# Mutating a minibinder against a Bradyrhizobium helix-turn-helix protein

The starting design is a 92-residue helical minibinder that sits against its target, a helix-turn-helix domain-containing protein from Bradyrhizobium, mainly through its third and fourth helices. All structures and binding effects here are inferred by computation, and none has been observed.

Target: MMRRANEIDGIIGANLRFYRLMREMTQEQLGLAVGLSFQQIQKYEKALNRVAVSTLLDISKALDIPMVLFWTERQSAQSVTLEGREAQLPDAF

Starting design: SRRLSKQELVNRIFFYLALVIETRSSRRMRRYLRRAARYLRRYIDRTPPGLYARKEMERIYAGLRRLIGSRDEDHVREMARPYAEYIKILAQ

The predicted pose of the binder on its target:
């Protein structure tokens, strides 16, 4: 079953923001790298505009992130909510 | 003590990054970051050179080292979960 277009735009926007942050880049810095304004980057991240494939390729190259990762939905890392108990871990040394 | 598997190393990284988010102590926060970074270093060292995933984990390692030196604790907490998520993607 194919995903609806607005759902995919949301995934791409969330991943665009995620991988931009992994590169410690502002929206303005990414925009400069791909010839877009920061406002255009912001709209992509909020899924207010669809990202053309050619633009996504430029972003993929600028961020050095494989293109497929932008439409692959992320799963949250399993978190363990614990108090700071350093002594609970085995001594692996 | 027995050698940790790659999955056990990842689990340790996640454990300490969760503690970074939860602690109110700056000293403990830095300690937990250092431990997460040490487990990530061990994971990286067991990953073949030249892989994209290894290069990306090196970037995360450098990012964790910068967080250890940061005085902006809110920023440290904001980055701990995204780093854990990216490690999960890269370790698959």
């Amino acid at each position: 079953m194919m995903r609806r277009a607005n759902e995919i735009d949301g995934i791409i926007g969330a991943n665009l923001r995620f991988y931009r942050l992994m590169r410690e880049m502002t929206q303005e810095q990414l925009g400069l790298a791909v010839g877009l304004s920061f406002q255009q980057i912001q709209k992509y991240e909020k899924a207010l505009n669809r990202v053309a494939v050619s633009t996504l390729l430029d972003i993929s190259k600028a961020l050095d992130i494989p293109m497929v990762l932008f439409w692959t939905e992320r799963q949250s890392a399993q978190s363990v909510t614990l108090e700071g108990r350093e002594a609970q871990l085995p001594d692996a040394f | 003590s027995r050698r940790l598997s790659k999955q056990e190393l990842v689990n340790r990284i996640f454990f300490y990054l969760a503690l970074v988010i939860e602690t109110r102590s700056s000293r403990r926060m830095r300690r937990y970051l250092r431990r997460a970074a040490r487990y990530l270093r061990r994971y990286i060292d067991r990953t073949p050179p030249g892989l994209y995933a290894r290069k990306e984990m090196e970037r995360i390692y450098a990012g964790l080292r910068r967080l250890i030196g940061s005085r902006d604790e809110d920023h440290v907490r904001e980055m701990a979960r995204p780093y854990a998520e990216y490690i999960k993607i890269l370790a698959q």

The binder's helix 4 covers a largely nonpolar patch formed by the target's Phe18, Tyr19 and Met22. Helix 3 meets the target's charged Arg23, Glu24 and Asp64, while helix 1 rests against its tail. Each variant is made from, and compared with, the best design so far, called the template.

## Serine 1 to aspartate, arginine 35 to asparagine

What follows from changing the binder's first residue and a position in helix 2? The pair is predicted to be harmless, and the template stays. Ser1 only grazes the target's Asp91, and Arg35 its Phe93. Neither replacement keeps a steady contact, so these glancing touches seem dispensable.

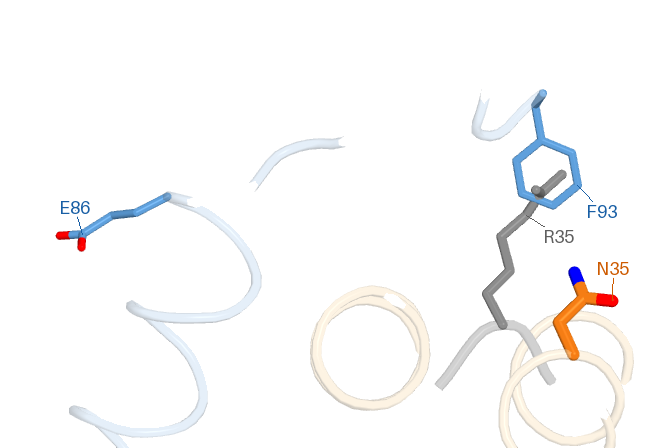
Arginine 35 to asparagine near the target's Glu86 and Phe93, with the old side chain gray, the new one orange and target residues blue. Here and below, any dashes link polar atoms that lie close in one sampled model; the text goes by what most predictions agree on, which may be fewer bonds.

## Proline 82 to aspartate, glutamate 85 to tyrosine

How does this pair in helix 4 fare? Predicted affinity falls, and the template is kept. Both original residues lie against the target's Phe18, and Glu85 also contacts its Ala77 and forms a salt bridge with its Arg74. The variant has no reliable placement. A charge beside an aromatic ring could be costly, as could losing the salt bridge, but the effects cannot be separated.

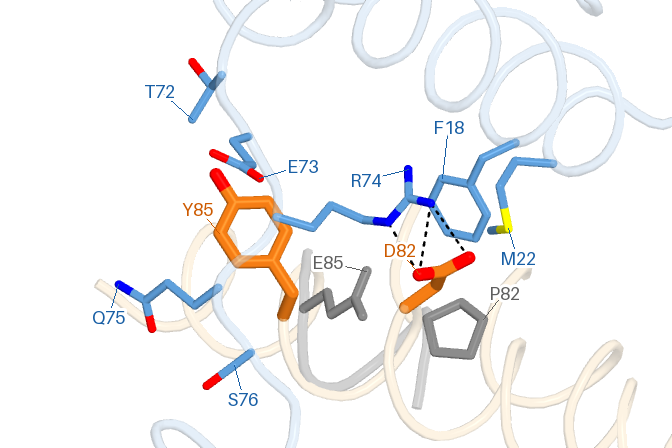
Glutamate 85 to tyrosine and proline 82 to aspartate, with the target's Phe18, Met22 and Arg74.

## Glutamate 56 to aspartate

What does a shorter acid do in helix 3? It is predicted to be harmful and is dropped. Glu56 pairs with the target's Arg23 while lying near its like-charged Asp64. With aspartate, the binder's position becomes uncertain. The charge is unchanged, so reach may be what matters.

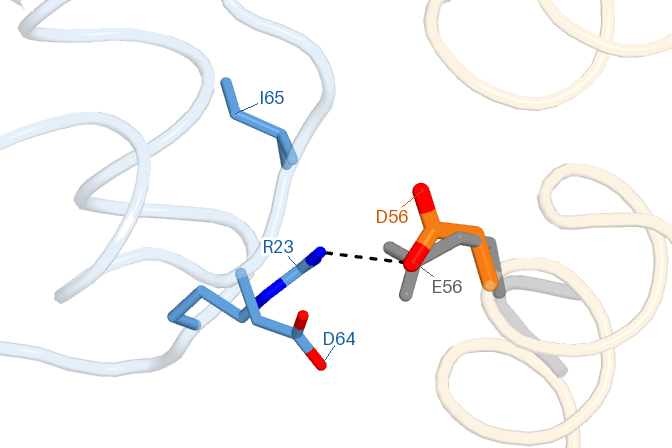
Glutamate 56 to aspartate beside the target's Arg23 and Asp64.

## Alanine 18 to arginine, tyrosine 86 to histidine

What comes of a long side chain in helix 1 and a smaller ring in helix 4? Predicted affinity is about level, so the template stands. His86 covers the target's Phe18, Tyr19 and Met22 as tyrosine does, suggesting that either ring can serve. Arg18 brushes the target's Thr81, where alanine has no steady partner. The binder shifts, and its Glu56 is no longer near the target's Asp64.

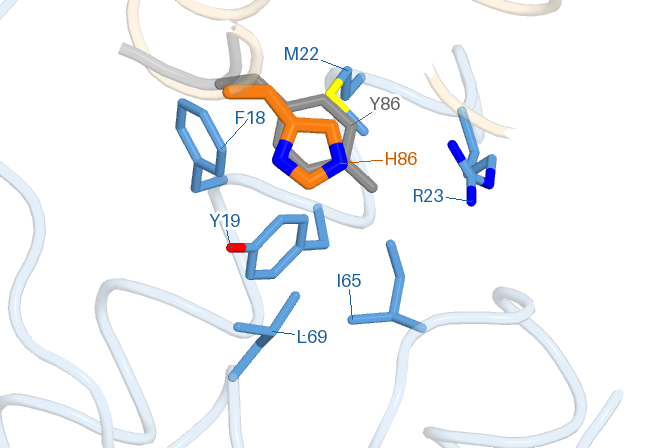
Tyrosine 86 to histidine among the target's Phe18, Tyr19 and Met22.

## Tyrosine 52 to phenylalanine, glutamate 85 to aspartate

What happens when helix 3 loses a hydroxyl and an acid in helix 4 is shortened? Predicted affinity rises sharply, and this variant becomes the template. Phe52 stays against the target's Pro66 but gives up the hydrogen bond to the backbone of its Asp64. Asp85 keeps the target's Phe18 and trades the Arg74 salt bridge for a hydrogen bond to the Ala77 backbone.

The binder also resettles. Its Arg81 bonds to that same backbone, its Asn11 and Arg12 reach the target's Val80 and Leu82, and its Glu56 leaves the target's Asp64. This new fit may explain the gain, though neither mutation can be credited alone.

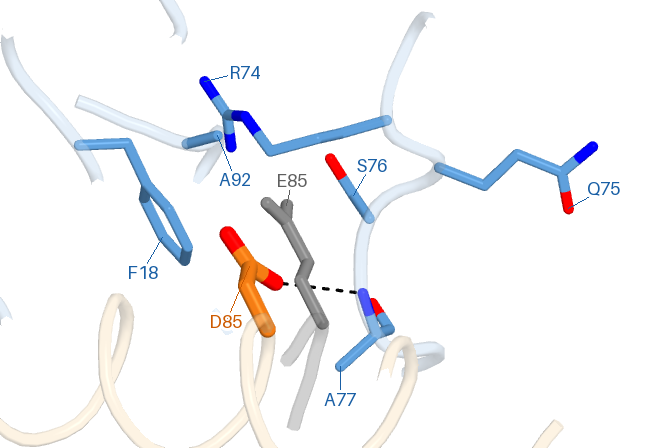
Glutamate 85 to aspartate near the target's Phe18, Arg74 and Ala77.

## Aspartate 85 to leucine

What does a nonpolar side chain do here? This variant is expected to be a much weaker binder and is set aside. Leucine still touches the target's Phe18, but the hydrogen bond to its Ala77 backbone goes. The binder's Asn11, Phe14 and Arg81 also lose contacts with the target's Val80 or Ala77, although its Tyr83 gains a hydrogen bond to the target's Glu24. The acid probably helps hold the stretch around Ala77 in place.

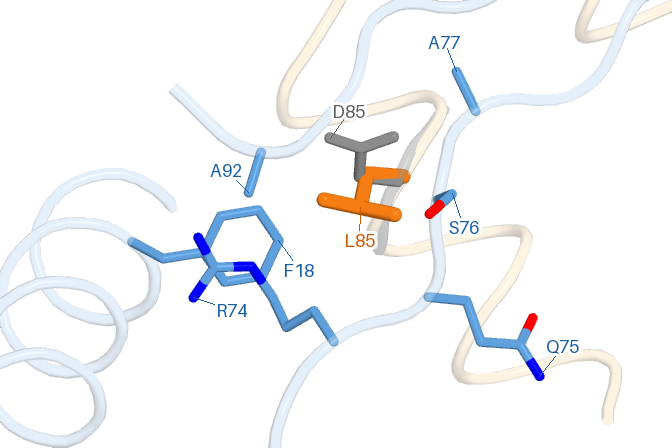
Aspartate 85 to leucine near the target's Phe18 and Ala77.

## Arginine 12 to methionine

How does an uncharged residue fare at this spot in helix 1? Predicted affinity is lower, and arginine stays. Arg12 leans on the target's Leu82, whereas methionine finds no lasting partner. Although methionine is more hydrophobic, it may lack the reach or polar tip this position needs.

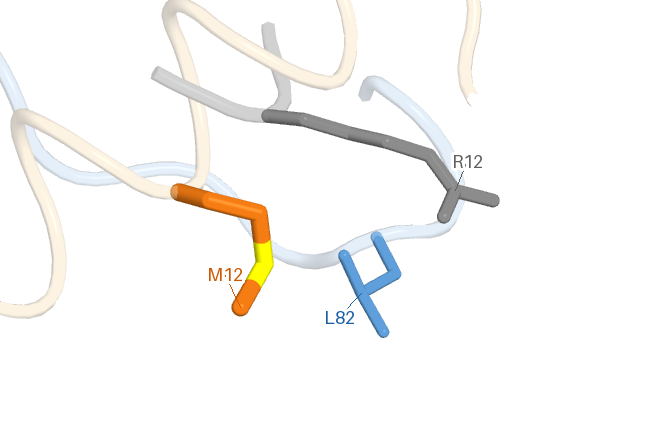
Arginine 12 to methionine beside the target's Leu82.

## Methionine 79 to aspartate

What is the effect of an acid early in helix 4? It is predicted to be very harmful and is discarded. Met79 rests on the target's Leu21, and the variant has no dependable docked position. A short, charged side chain likely suits that greasy neighbour poorly and may also disturb the binder's helix.

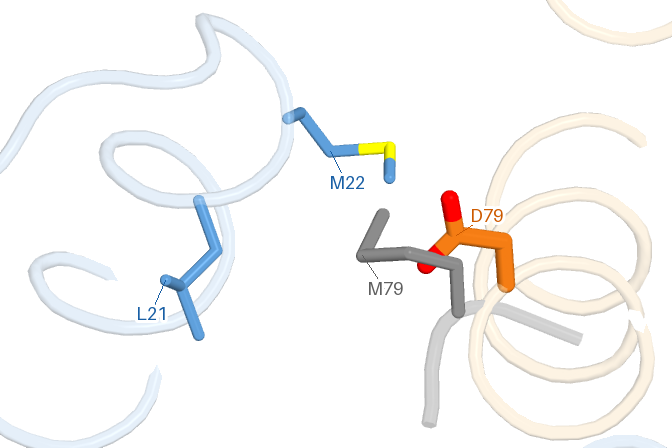
Methionine 79 to aspartate near the target's Leu21 and Met22.

## Arginine 59 to glutamate, glutamine 92 to threonine

What results from reversing a charge in helix 3 and changing the binder's last residue? Predicted affinity falls steeply, and the template is unchanged. Arg59 lies against the target's Arg23 despite their like charges, while Gln92 just skims its Gln75. Glutamate might seem a natural partner for Arg23, yet the variant cannot be placed with confidence. It could crowd the nearby acids, but its effect is not isolated.

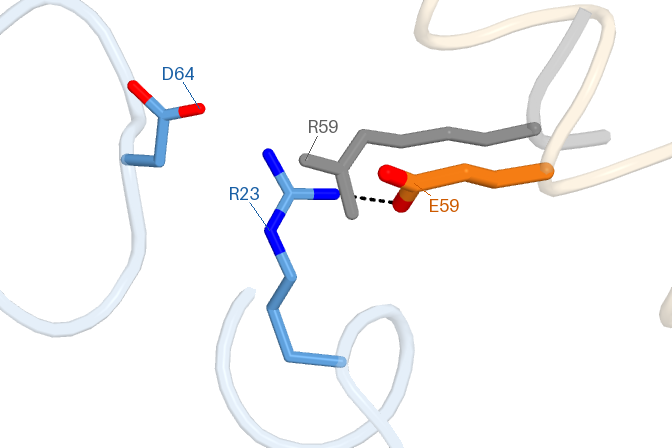
Arginine 59 to glutamate near the target's Arg23 and Asp64.

## Alanine 18 to arginine, glutamate 56 to valine

How does Arg18 fare alongside a nonpolar residue in helix 3? The variant is far inferior by the score and is not kept. In the template, Ala18 sits against the target's Ala87 and Leu89, and Glu56 pairs with its Arg23. No trustworthy arrangement emerges for the variant. Valine cannot form that salt bridge, and arginine, though tolerated earlier, may now be cramped.

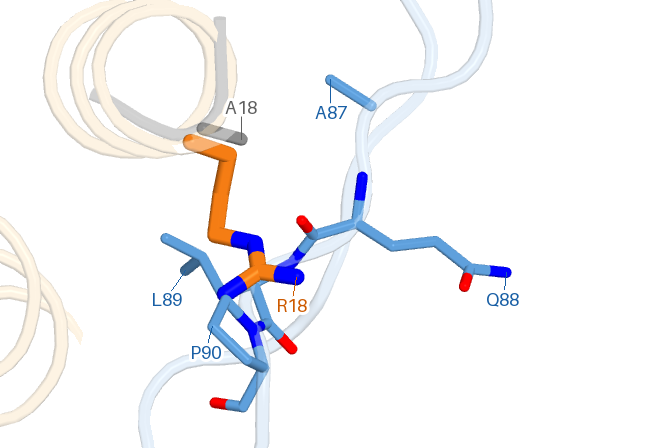
Alanine 18 to arginine near the target's Ala87 and Leu89, with the variant laid onto the earlier design's pose.

## Arginine 12 to lysine, arginine 81 to methionine

What happens when arginines in helices 1 and 4 are replaced together? Predicted affinity is much lower, so both are retained. Arg81 lies on the target's Leu89 and hydrogen-bonds to the backbone of its Ala77, Leu89 and Pro90. Met81 merely rests against the target's Ala77 and Gln78. As the binder shifts, position 12 swaps the target's Leu82 for Leu89, and Asn11 loses the target's Val80. The missing hydrogen bonds are a plausible cause, though lysine may contribute.

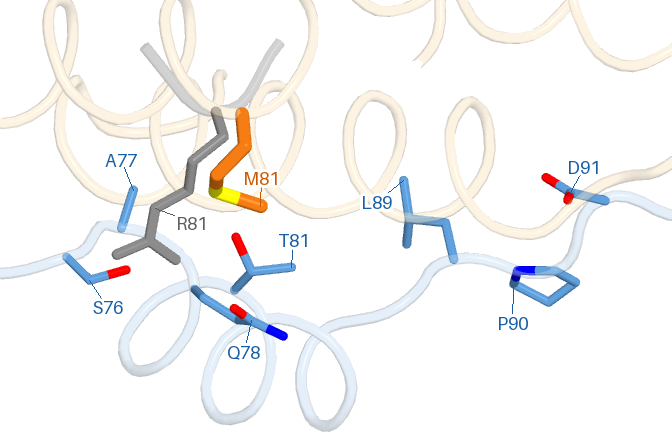
Arginine 81 to methionine near the target's Ala77, Gln78, Leu89 and Pro90.

## Lysine 55 to arginine, aspartate 85 to glutamate

What do these charge-preserving swaps in helices 3 and 4 do? Together they are predicted to be helpful, and both enter the template. Arg55 lightly touches the target's Asp64, where lysine has no steady contact. Glu85, the original residue, keeps the target's Phe18 and the Ala77 backbone bond while adding contact with Ser76 and Ala77 and restoring the Arg74 salt bridge. Its extra length may let it serve both polar partners.

The fit shifts too. The binder's Asn11, Arg12 and Phe15 now meet the target's Ala87, Gln88 and Gly84, respectively, as earlier helix 1 contacts with the target's Val80, Leu82 and Ala77 lapse. The credit belongs to the pair.

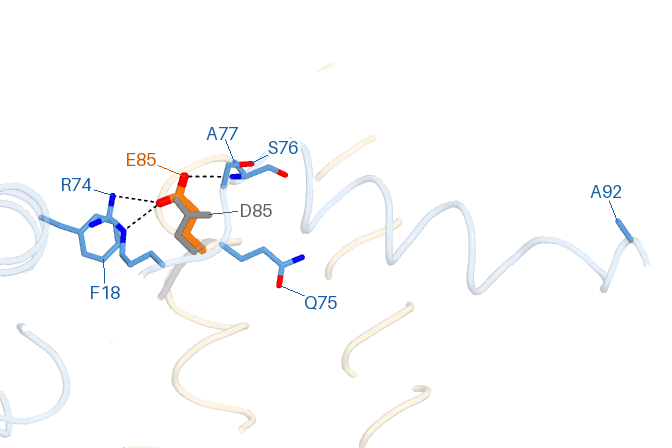
Aspartate 85 to glutamate among the target's Phe18, Arg74, Ser76 and Ala77.

## Proline 82 to valine, isoleucine 89 to threonine

How do these short, branched residues fare in helix 4? Predicted affinity hardly moves, and the template remains. Val82 keeps the target's Phe18 but loses its Met22. Thr89 only brushes the target's Tyr19, Leu69 and Arg74, whereas isoleucine presses on Arg74. A new contact between the binder's Ala18 and the target's Arg85 may offset these losses.

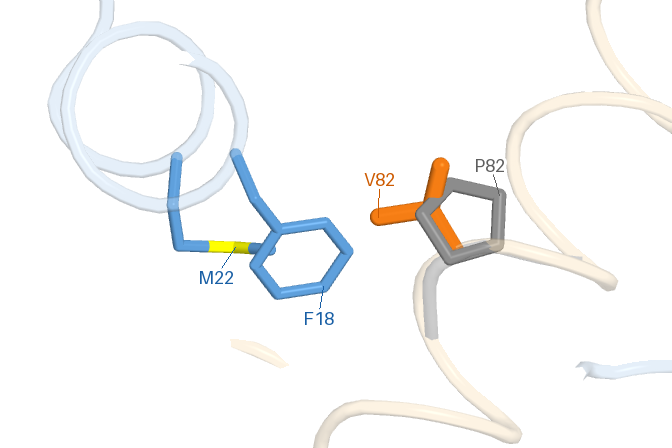
Proline 82 to valine beside the target's Phe18 and Met22.

## Phenylalanine 14 to tyrosine, phenylalanine 15 to valine

What comes of altering neighbouring rings in helix 1? A much weaker binder is expected, and both phenylalanines stay. Tyr14 retains the target's Val80 and adds its Ala77. Phe15 spreads over the target's Gly84, Arg85 and Gln88, but valine meets Leu82 instead. The binder shifts, its Arg59 settles on the target's Arg23, and its Asn11, Arg12 and Ala18 lose their partners. Removing the broad ring at 15 may unseat helix 1, although neither mutation is tested alone.

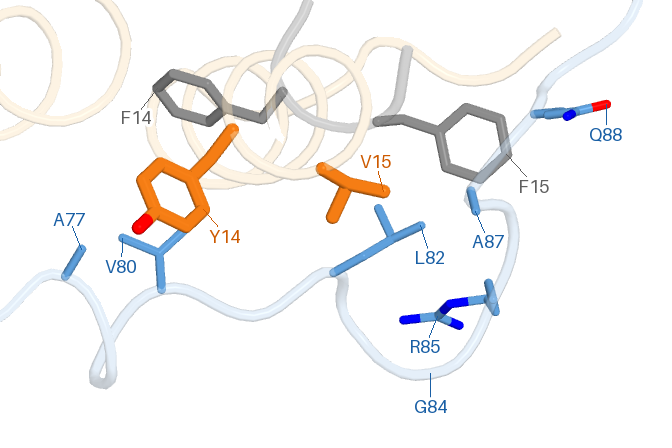
Phenylalanine 15 to valine and phenylalanine 14 to tyrosine, with the target's Val80, Leu82, Gly84, Arg85 and Gln88.

## Alanine 18 to leucine, arginine 59 to glutamine

What follows from more bulk in helix 1 and a neutral residue in helix 3? Predicted affinity drops a long way, and the template is kept. Leu18 meets the target's Ala77 and Gln78 in place of Thr81, and Gln59 only grazes its Arg23. The binder moves, with its Arg12, Phe14 and Phe15 finding new partners as contacts with the target's Val80, Ala87 and Gln88 disappear. Leucine may displace helix 1, but removing the like-charge pairing could also cost more than it saves.

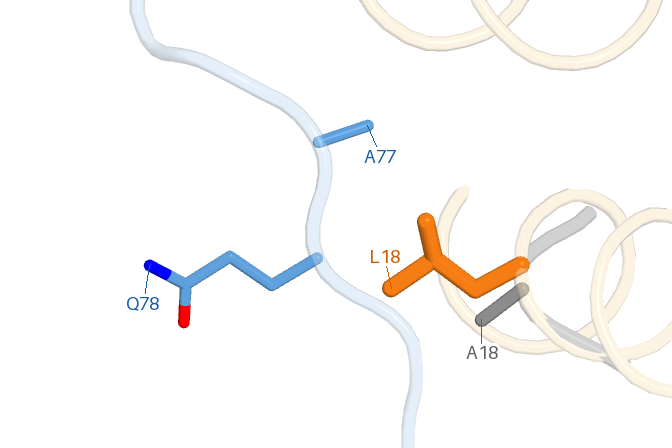
Alanine 18 to leucine near the target's Ala77 and Gln78, with the old binder laid onto the new pose.

## Proline 82 to leucine

What does leucine do at this helix 4 position? Predicted affinity is higher, and the variant becomes the template. Leu82 keeps proline's contacts with the target's Phe18 and Met22 and extends to its Leu21. The binder's Arg59 also comes to rest on the target's Arg23. Leucine probably fills the nonpolar patch better than proline or valine, and it generally suits a helix.

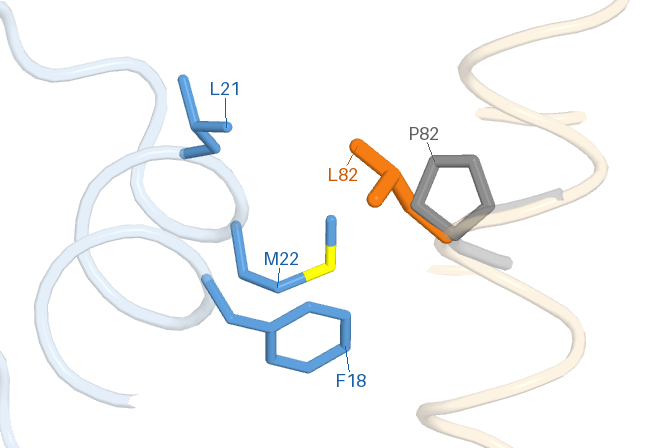
Proline 82 to leucine among the target's Phe18, Leu21 and Met22.

## Alanine 18 to glycine

What happens when this helix 1 side chain is removed? The variant is superior by the score and is carried forward. Alanine sits against the target's Thr81, which glycine scarcely touches. The contacts do not explain the gain, though extra room may help the target's helix settle.

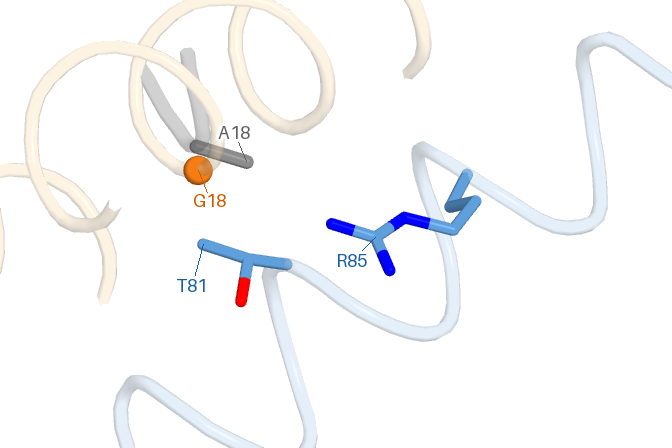
Alanine 18 to glycine near the target's Thr81 and Arg85.

## The best design and what the target wants

The Gly18 variant is the best overall, with a confidently modelled interface and much higher predicted affinity than the start. It carries alanine 18 to glycine, tyrosine 52 to phenylalanine, lysine 55 to arginine and proline 82 to leucine, while position 85 is glutamate again.

Final design: SRRLSKQELVNRIFFYLGLVIETRSSRRMRRYLRRAARYLRRYIDRTPPGLFARREMERIYAGLRRLIGSRDEDHVREMARLYAEYIKILAQ

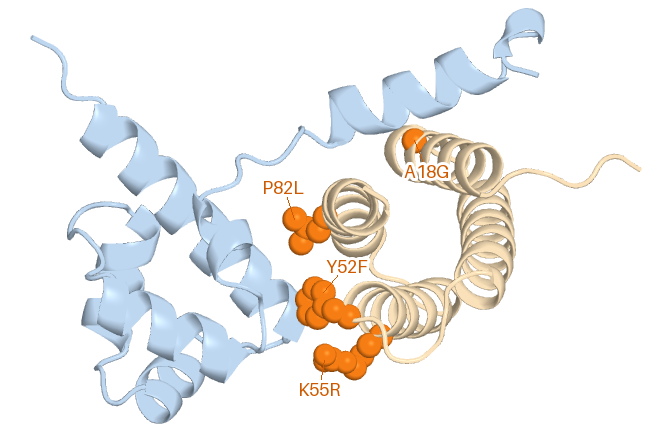
The whole final complex, with the target pale blue, the binder pale orange and side chains that differ from the start as orange spheres.

The predictions favor nonpolar cover for the target's Phe18, Tyr19 and Met22, supplied by the binder's Leu82, Tyr83 and a ring at 86. Next to this patch they favor an acid at 85, with glutamate reaching both the target's Arg74 and its Ala77 backbone. The binder's Arg81 and Ile89 flank that acid, and its Lys88 pairs with the target's Glu83.

In helix 3, the preferred design places Phe52 on the target's Pro66, Glu56 at its Arg23 and Arg66 at its Glu24. In helix 1, it keeps Arg12, Phe14 and Phe15 against the target's Val80 to Gln88 stretch, pairs Glu22 with the target's Arg85, and has glycine at 18.

The predictions argue against shortening binder position 56 and against aspartate at 79, leucine at 85 or methionine at 12. On weaker evidence from paired mutations, they also discourage an acid at 82, a small residue at 15, and replacing the binder's Arg59 or Arg81.